The target was an adenylyltransferase/cytidyltransferase family protein from an unclassified Desulfovibrio.

Target sequence: MRIAMYPGTFDPLTNGHLSLIRRGCEVFDQIIVAVADNTPKRPLFSHEERVNMAREALKDEPRACVEPFSGLTVEYAAQRGAC

Starting antibody Fv, with the heavy chain (HC) and light chain (LC) each numbered sequentially: VH: QVQLQESGPGLVKPSETLSLTCTVSGGSISNGIYEWGWIRQPPGKGLEWIGSILADGSTDYNPSLKSRVTISVDTSKNQFSLKMNSMTAADTAVYYCARAVLIIFDDTRLLVQAYFAYWGQGTLVTVSS VL: QSALTQPPSVSGAPGQRVAISCTGSSANIGAGYSVHWYQQLPRTAPKLLIYGSDQRHSGVPDRFSGSQSGTSASLVITGLQPEDEADYFCQSTDSSTGAPVFGTGTKVTVL

Modelled complex:
């Protein structure tokens, strides 16, 4: 089972991001979309808003899951496992 | 919290084989999300990736070292290991084990790459005649 | 297989800004691969600071920032503090092999 992390600000997640995630799901068994809390620029949306919008955008892609992180690495995402 | 610790001999004679083990605690190697790597650093110099292994035993090696390197994993002991044949003085270095995360960049291409979030403390291996 | 090029050393007074360049080629950074940054305090293992060119790892102060443009990347430290005195390494990926490739390292000295 191969899992890849796709970290980013996703402010918000775009159609370009969605296209890449779906292509990634053809290569990996799972993609973890990791929404960063810490960003060098002020985001348009709050961290919670960005996570929720990404989850809504990916609701029809079972091979992708969205996880927040604020300095936690993939260990938190691994607890969430298969999405 | 995950911790990595290198163990093995600190002195190796020229032409002999280095054998190192990395013991993982506070987390499981059988978790398929991580890659497990070996990286070395000659004294006062930079870092060189040696190779990496997945929990399923799949390996990837630095092409310049591949002919003499074997990395293995024992998930039942939560350990992974490095063997490097035909050691020379140029192989004297601090050897680190590390846990890697696979990352996708959000360009028009699916670019898969790894970064190393957690490292062992390192073990000095001296090759001396 | 070429190392990424970094200046051997940079220095600054406490409170100042320093920048560390990481120069690659069309075979790594220029191919679109990200740059990750590590801090190595004396006699310790490297520690992840920045991944994905501009994302801070857990617990890294916001005075550390990264960016990437063309075939190069930069790590900037603002508000320089005595504990920032260390070696810093960048890391990218070789496009032909997929292998991690490290920079030559930069010693930051706090005056």

Every structure and every effect on binding described here came from computation, not from experiment.

## Round 1: HC Asn31 and Asp106

The model suggested that HC Asn31 to Val together with HC Asp106 to Asn left affinity for the target higher than before. Asn31, in CDR-H1, had made no steady contact, whereas Val packed against target Ala78 and Gln79. In CDR-H3, Asp106 had only grazed target Tyr6 and Leu20, while Asn hydrogen bonded to Tyr6 and rested against it. Elsewhere, HC Ile33 reached target Ala4 and HC Val101 lost its packing with target Met5.

Both edits made sense chemically, since one added nonpolar contact and the other removed a charge beside a largely hydrophobic patch. Their contributions could not be separated, and both went into the baseline.

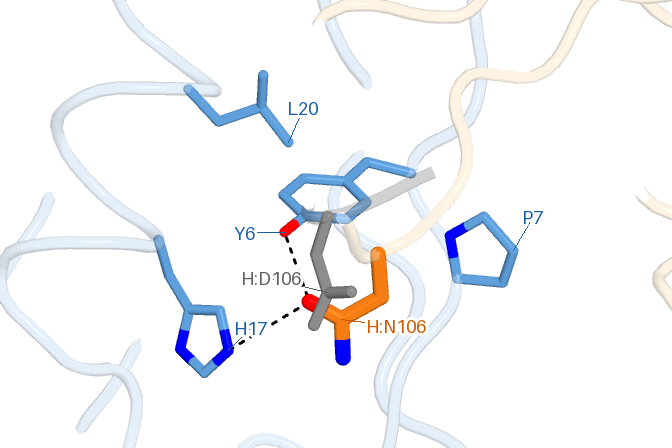
HC Asp106 to Asn, with the old side chain in gray, the new one in orange, and target Tyr6, Pro7, His17 and Leu20 in blue. These views use one predicted model apiece and draw its polar contacts as dashes; only those that persist from model to model count as bonds in the text.

## Round 2: HC Ile103

In the HC Ile103 to Val variant, predicted recognition of the target was greatly improved over the baseline. This CDR-H3 residue had packed on target Met5, and as Val it engaged Pro7 too. HC Asp107 gained a hydrogen bond to target Tyr6, although HC Val31, HC Leu110 and LC Tyr51 lost contact with target Gln79, Val27 and Phe69, respectively.

Val keeps the branched, hydrophobic character of Ile with one carbon fewer. My reading was that the smaller side chain let the loop settle more comfortably against the target strand. The edit was carried forward.

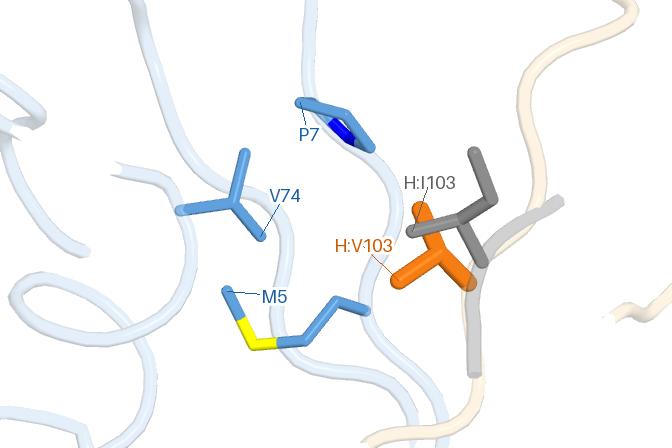
HC Ile103 to Val near target Met5, Pro7 and Val74.

## Round 3: HC Leu54, Leu102 and Ile104

The combined substitution of HC Leu54 to Ile, Leu102 to Ser and Ile104 to Val was predicted to reduce affinity sharply. Position 54, in CDR-H2, still packed on target Arg2. Positions 102 and 104 kept their backbone hydrogen bonds to the backbone of target Met5, a pairing like that between beta strands. Ser102 contacted target Phe28 where Leu had covered Ala4, and Val104 stayed on Tyr6 while adding Leu20.

With the pairing intact, I suspected poorer filling of the nonpolar space beside it, particularly by the small, polar Ser. No edit was isolated, though, and none was kept.

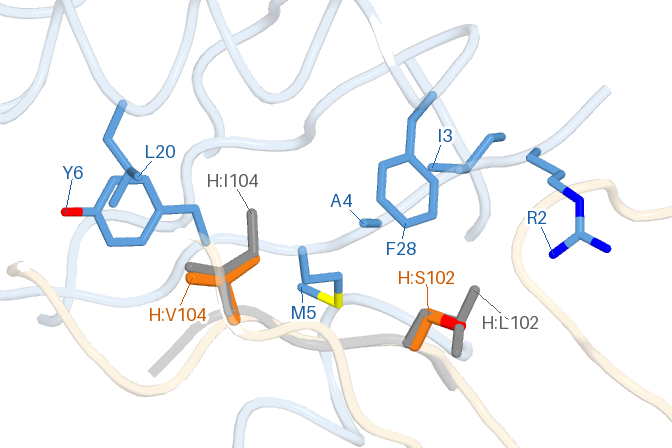
HC Ile104 to Val and Leu102 to Ser among target Ala4, Met5, Tyr6, Leu20 and Phe28.

## Round 4: HC Ile33 and LC Ser58

Relative to the baseline, HC Ile33 to Val plus LC Ser58 to Tyr made the antibody a roughly equivalent binder in the prediction. Val33 packed on target Ile3 and Ala78 just as Ile had. In CDR-L2, Ser58 had brushed target Thr73, and the much larger Tyr only skimmed Gly71 and Thr73. The shorter aliphatic residue apparently sufficed, and the ring found nothing substantial to lie against. The baseline stayed as it was.

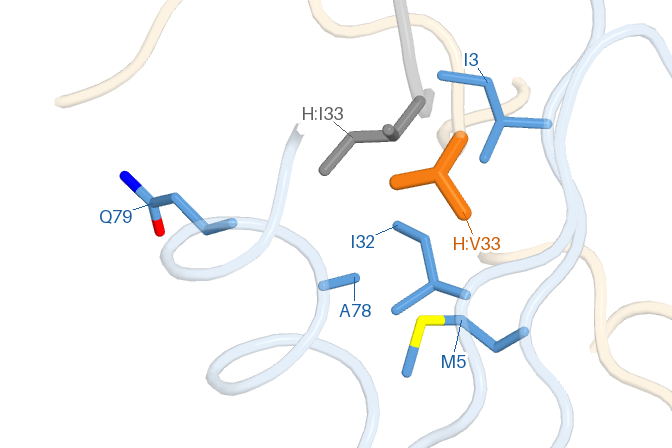
HC Ile33 to Val beside target Ile3, Ile32 and Ala78.

## Round 5: HC Leu110

HC Leu110 to Ile, within CDR-H3, was computed to disfavor binding strongly. Both side chains packed on Leu20, Arg23 and Gly24 of a target helix, and the only contact lost was between HC Val103 and target Pro7.

Those contacts hardly explained so large a drop. Ile branches closer to the backbone than Leu, so it may have fitted the helix surface differently and shifted the loop. Because this edit came alone, it showed that matching size and hydrophobicity was not enough here. Leu110 was retained.

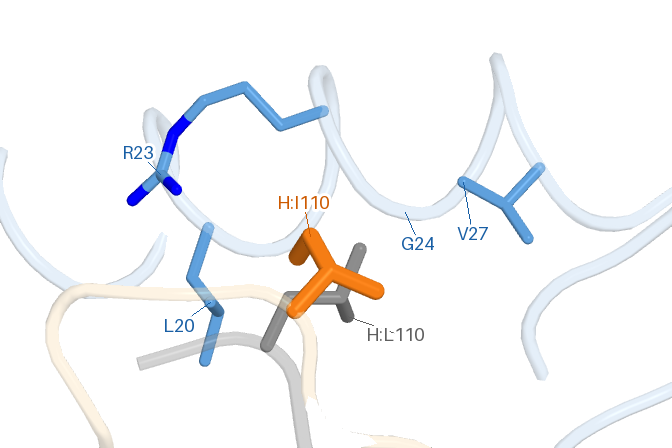
HC Leu110 to Ile against target Leu20, Arg23, Gly24 and Val27.

## Round 6: HC Ile33 and Leu54

The model suggested that HC Ile33 to Tyr with HC Leu54 to Ile left affinity lower than before. Tyr33 kept the packing on target Ile3 and Ala78, extended it to Gln79, and hydrogen bonded to the backbone of Ala78 and Gln79. Ile54 remained on target Arg2, which gained a salt bridge with HC Glu35.

The added contacts did not account for the decline. The bulky ring might have been awkward to accommodate, but Ile54 was also a suspect, having featured in round 3 as well. Both edits were dropped.

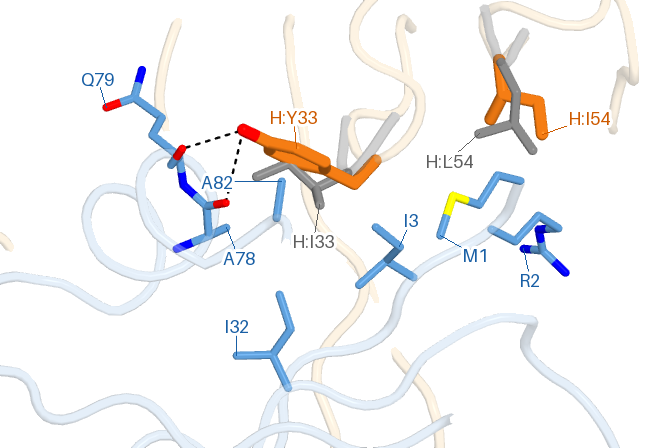
HC Ile33 to Tyr and Leu54 to Ile near target Arg2, Ile3, Ala78 and Gln79.

## Round 7: HC Leu110, LC Tyr51 and Ser58

In the variant carrying HC Leu110 to Phe, LC Tyr51 to Asn and LC Ser58 to Gly, predicted recognition was far poorer than in the baseline. The model could not place the antibody on the target with confidence, so there were no reliable new contacts to read.

Previously, Leu110 had sat on target Leu20, Arg23 and Gly24, the framework residue Tyr51 had packed on Val74, and Ser58 had lightly touched Thr73. Crowding by Phe would fit the sensitivity seen in round 5, but losing the Tyr51 ring could also have mattered. The baseline was unchanged.

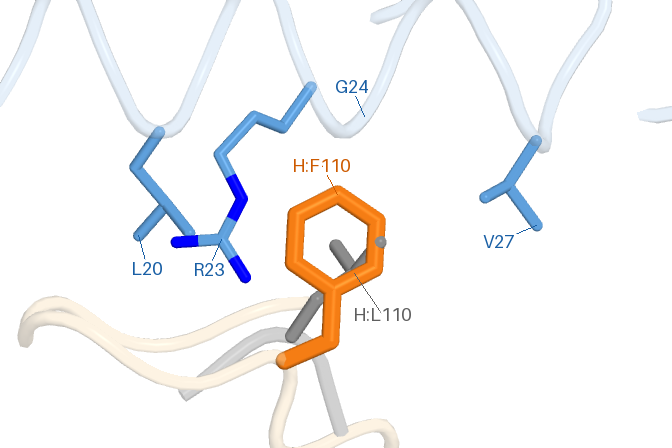
HC Leu110 to Phe, with target Leu20, Arg23, Gly24 and Val27.

## Round 8: HC Gly32, Val101 and Tyr115

Substituting HC Gly32 to Ser, Val101 to Ile and Tyr115 to Ile enhanced predicted affinity. Position 32 stayed in marginal contact with target Met1 and Ile3. In CDR-H3, Val101 had scarcely reached target Glu75, and Tyr115 had only grazed Val74 and Glu75, but both new Ile residues packed on Leu72. HC Ile33 also picked up target Ile32, and HC Leu110 regained Val27.

A small aliphatic cluster around target Leu72 was the most plausible source of the gain, although no edit was tested alone. All three entered the baseline.

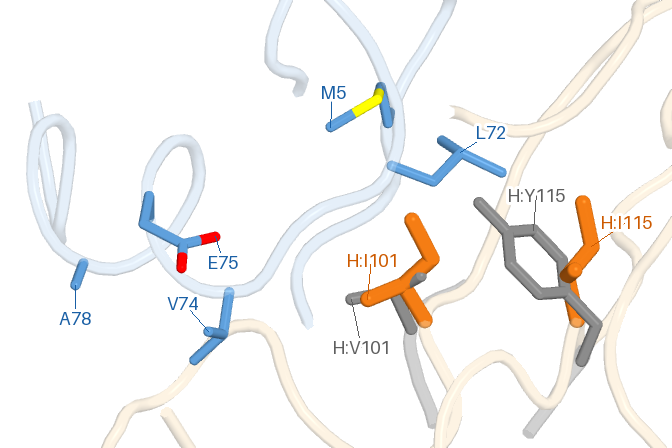
HC Val101 to Ile and Tyr115 to Ile around target Leu72, Val74 and Glu75.

## Round 9: HC Ser32, Val103 and Ile104

Relative to the baseline, HC Ser32 to Gly, Val103 to Ile and Ile104 to Pro gave a much poorer predicted binder. Contacts at 32 stayed faint, and 103 remained on target Pro7. Pro104 packed on target Ala4, Met5, Tyr6 and Phe28, but lost the backbone hydrogen bond that Ile had made with Met5. HC Phe105 moved from target Pro7 to Tyr6, Leu20 and Gly24, and HC Asp107 let go of Tyr6 and His17.

Proline has no backbone NH to donate, so it probably disrupted the strand pairing and rearranged the loop. Reversing the round 2 edit may have added to the cost. Nothing was carried forward.

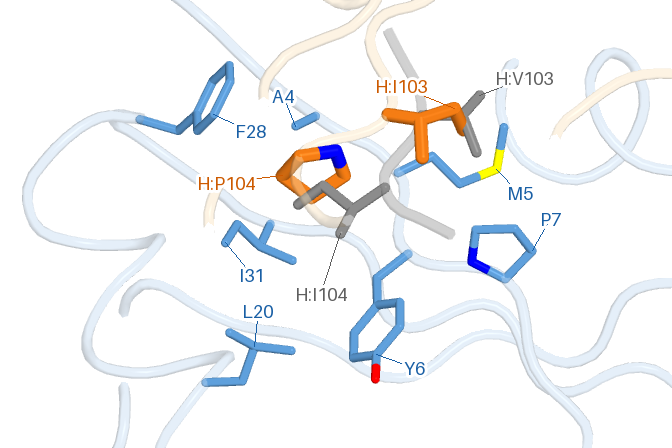
HC Ile104 to Pro and Val103 to Ile along target Ala4, Met5, Tyr6 and Pro7.

## Round 10: HC Ser32, Tyr34 and Thr108

HC Ser32 to Gly, Tyr34 to Val and Thr108 to Gly were together predicted to disfavor binding strongly. Gly32 had no steady contact. Tyr34, in CDR-H1, had packed on target Val74 and hydrogen bonded to its backbone, whereas Val made only a glancing contact with Ala78. Gly108 preserved the backbone hydrogen bond to target Arg23. HC Ile33 gained target Met5, while HC Asp107 lost Tyr6 and His17.

Val34 seemed too short to replace the ring, and the glycines may have loosened their loops. The baseline stood.

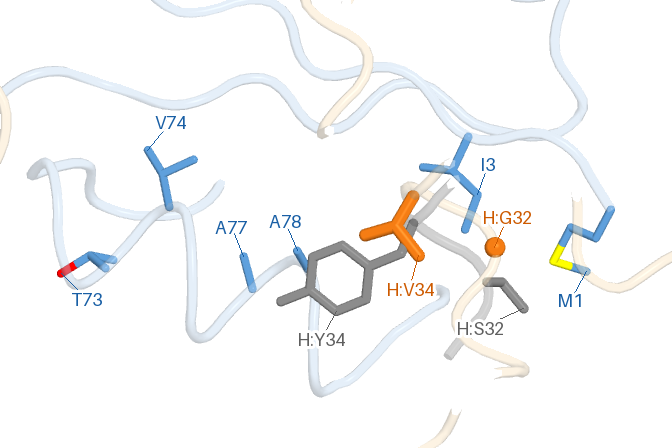
HC Tyr34 to Val and Ser32 to Gly near target Met1, Ile3, Val74 and Ala78.

## Round 11: HC Tyr118

The model suggested that HC Tyr118 to Asp left affinity about where it was. This residue at the end of CDR-H3 went from brushing target Glu75 to having no steady contact, and HC Leu102 gained packing on target Phe28. The position was probably too peripheral for either the ring or a negative charge to matter much. The edit was not kept.

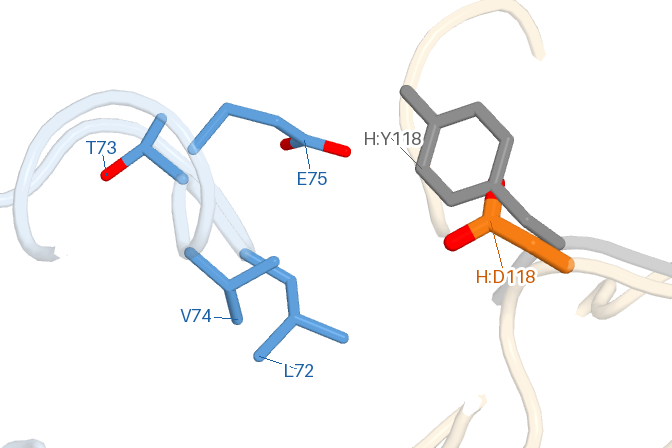
HC Tyr118 to Asp, with target Leu72, Thr73, Val74 and Glu75.

## Round 12: HC Ser32, Tyr34 and Thr108

In the variant with HC Ser32 to Asn, Tyr34 to Phe and Thr108 to Ile, predicted recognition was about equal to that of the baseline. Asn32 packed on target Met1, which Ser had only grazed. Phe34 lost the hydrogen bond but still lay against target Val74, and Ile108 kept the backbone bond to Arg23. HC Leu102 again reached target Phe28.

Alongside round 10, this suggested that the ring at 34 mattered more than its hydroxyl, though the accompanying edits could have masked a cost. The baseline did not change.

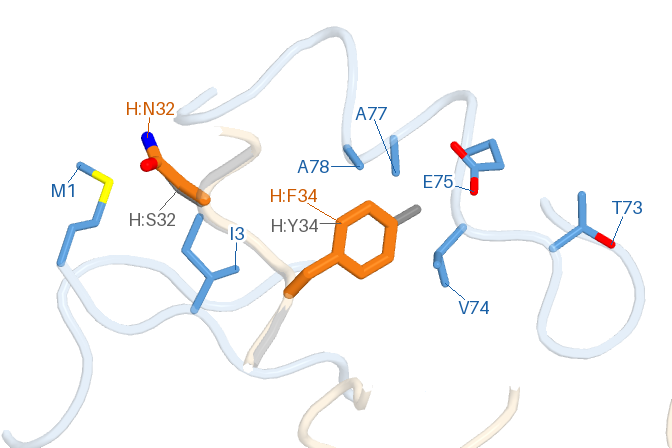
HC Tyr34 to Phe and Ser32 to Asn near target Met1, Ile3 and Val74.

## Round 13: HC Thr108

The HC Thr108 to Arg substitution was essentially neutral for predicted affinity. The hydrogen bond to target Arg23 came from the antibody's backbone and persisted, as it had with Gly and Ile. That likely explained why even a long, charged side chain made little difference. Thr108 stayed.

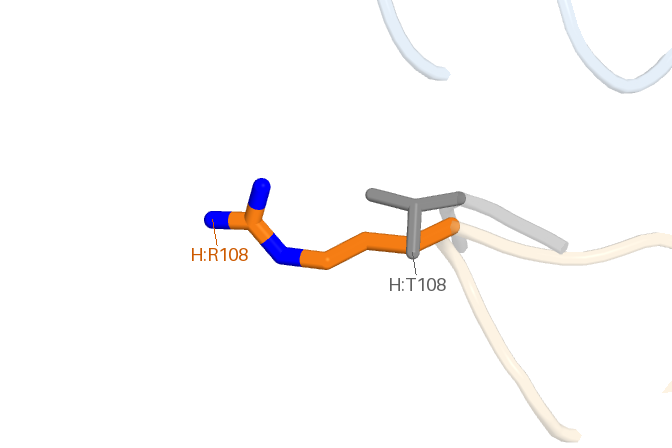
HC Thr108 to Arg, with no target residue close enough to be drawn.

## Round 14: HC Val103 and Asp107

Relative to the baseline, HC Val103 to Asn with Asp107 to Asn made the antibody a poorer binder in the model. Val103 had packed on target Pro7, while Asn only skimmed Met5, Pro7 and Thr73. Asn107 held the hydrogen bond to target Tyr6 but lost the contact with His17.

A polar amide probably suited the surface around Pro7 less well than Val, and removing the charge near His17 may also have hurt. Neither edit was adopted.

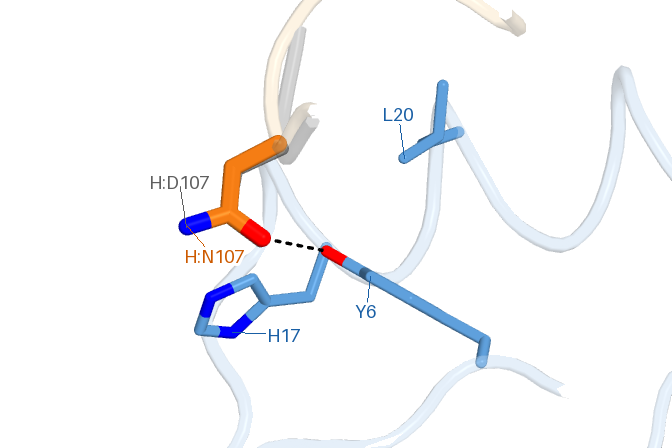
HC Asp107 to Asn beside target Tyr6, His17 and Leu20.

## Round 15: HC Ile33

HC Ile33 to Leu, within CDR-H1, had a roughly neutral influence on predicted binding. Leu kept the packing on target Ile3 and gave up Ile32. Together with round 4, this implied that the site tolerated several aliphatic shapes. Ile33 was retained.

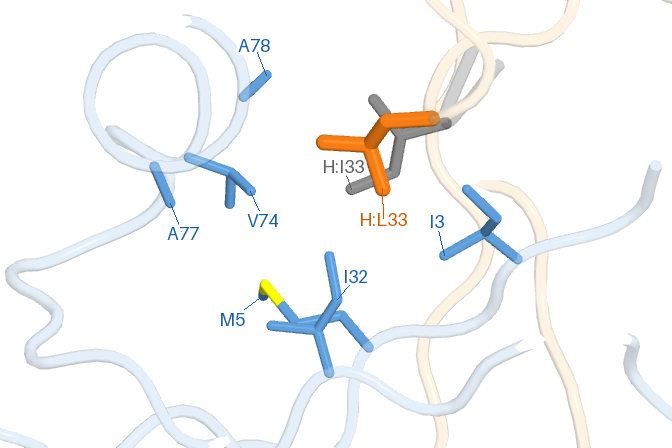
HC Ile33 to Leu near target Ile3, Ile32 and Ala78.

## What the predictions favored

The best design was the baseline from round 8, which had a confidently modelled interface and was predicted to bind far better than the start. It carried HC Asn31 to Val, Gly32 to Ser, Val101 to Ile, Ile103 to Val, Asp106 to Asn and Tyr115 to Ile, with the LC unchanged.

Final sequence: VH: QVQLQESGPGLVKPSETLSLTCTVSGGSISVSIYEWGWIRQPPGKGLEWIGSILADGSTDYNPSLKSRVTISVDTSKNQFSLKMNSMTAADTAVYYCARAILVIFNDTRLLVQAIFAYWGQGTLVTVSS VL: QSALTQPPSVSGAPGQRVAISCTGSSANIGAGYSVHWYQQLPRTAPKLLIYGSDQRHSGVPDRFSGSQSGTSASLVITGLQPEDEADYFCQSTDSSTGAPVFGTGTKVTVL

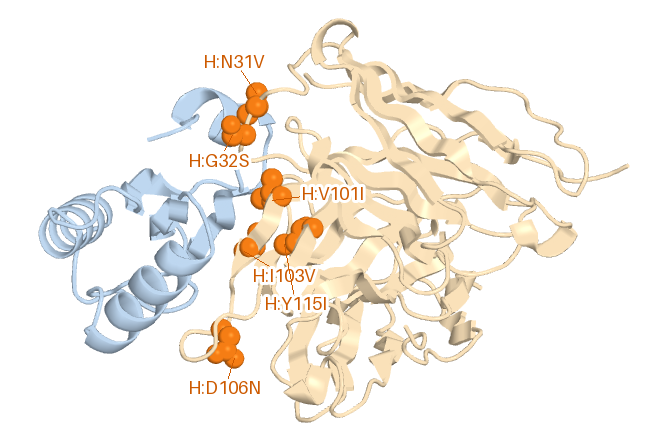
The whole final complex, with the target in pale blue, the binder in pale orange and the side chains that differ from the start as orange spheres.

The predictions favored a hydrophobic CDR-H3 paired with the target strand through backbone hydrogen bonds from HC Leu102 and Ile104 to Met5. The clearest side-chain preferences, each shown by a lone edit, were for compact Val at HC 103 against target Pro7 and for Leu at HC 110 against the helix bearing Leu20, Gly24 and Val27. Less directly, they favored Ile at HC 101 and 115 on target Leu72, an aromatic ring at HC 34 on Val74, an aliphatic residue at HC 33 on Ile3, and Asp at HC 107 beside Tyr6 and His17. HC 108 and 118 and LC 58 looked permissive.

The edits most clearly worth avoiding were Ile at HC 103 or 110. Pro at HC 104, polar residues at HC 102 or 103, Phe at HC 110, Val at HC 34, Tyr at HC 33, Ile at HC 54 and Asn at LC 51 were disfavored too, but only seen in combinations. Overall, the model favored an intact strand pairing flanked by closely fitted nonpolar side chains, and extra contacts alone did not ensure a better prediction.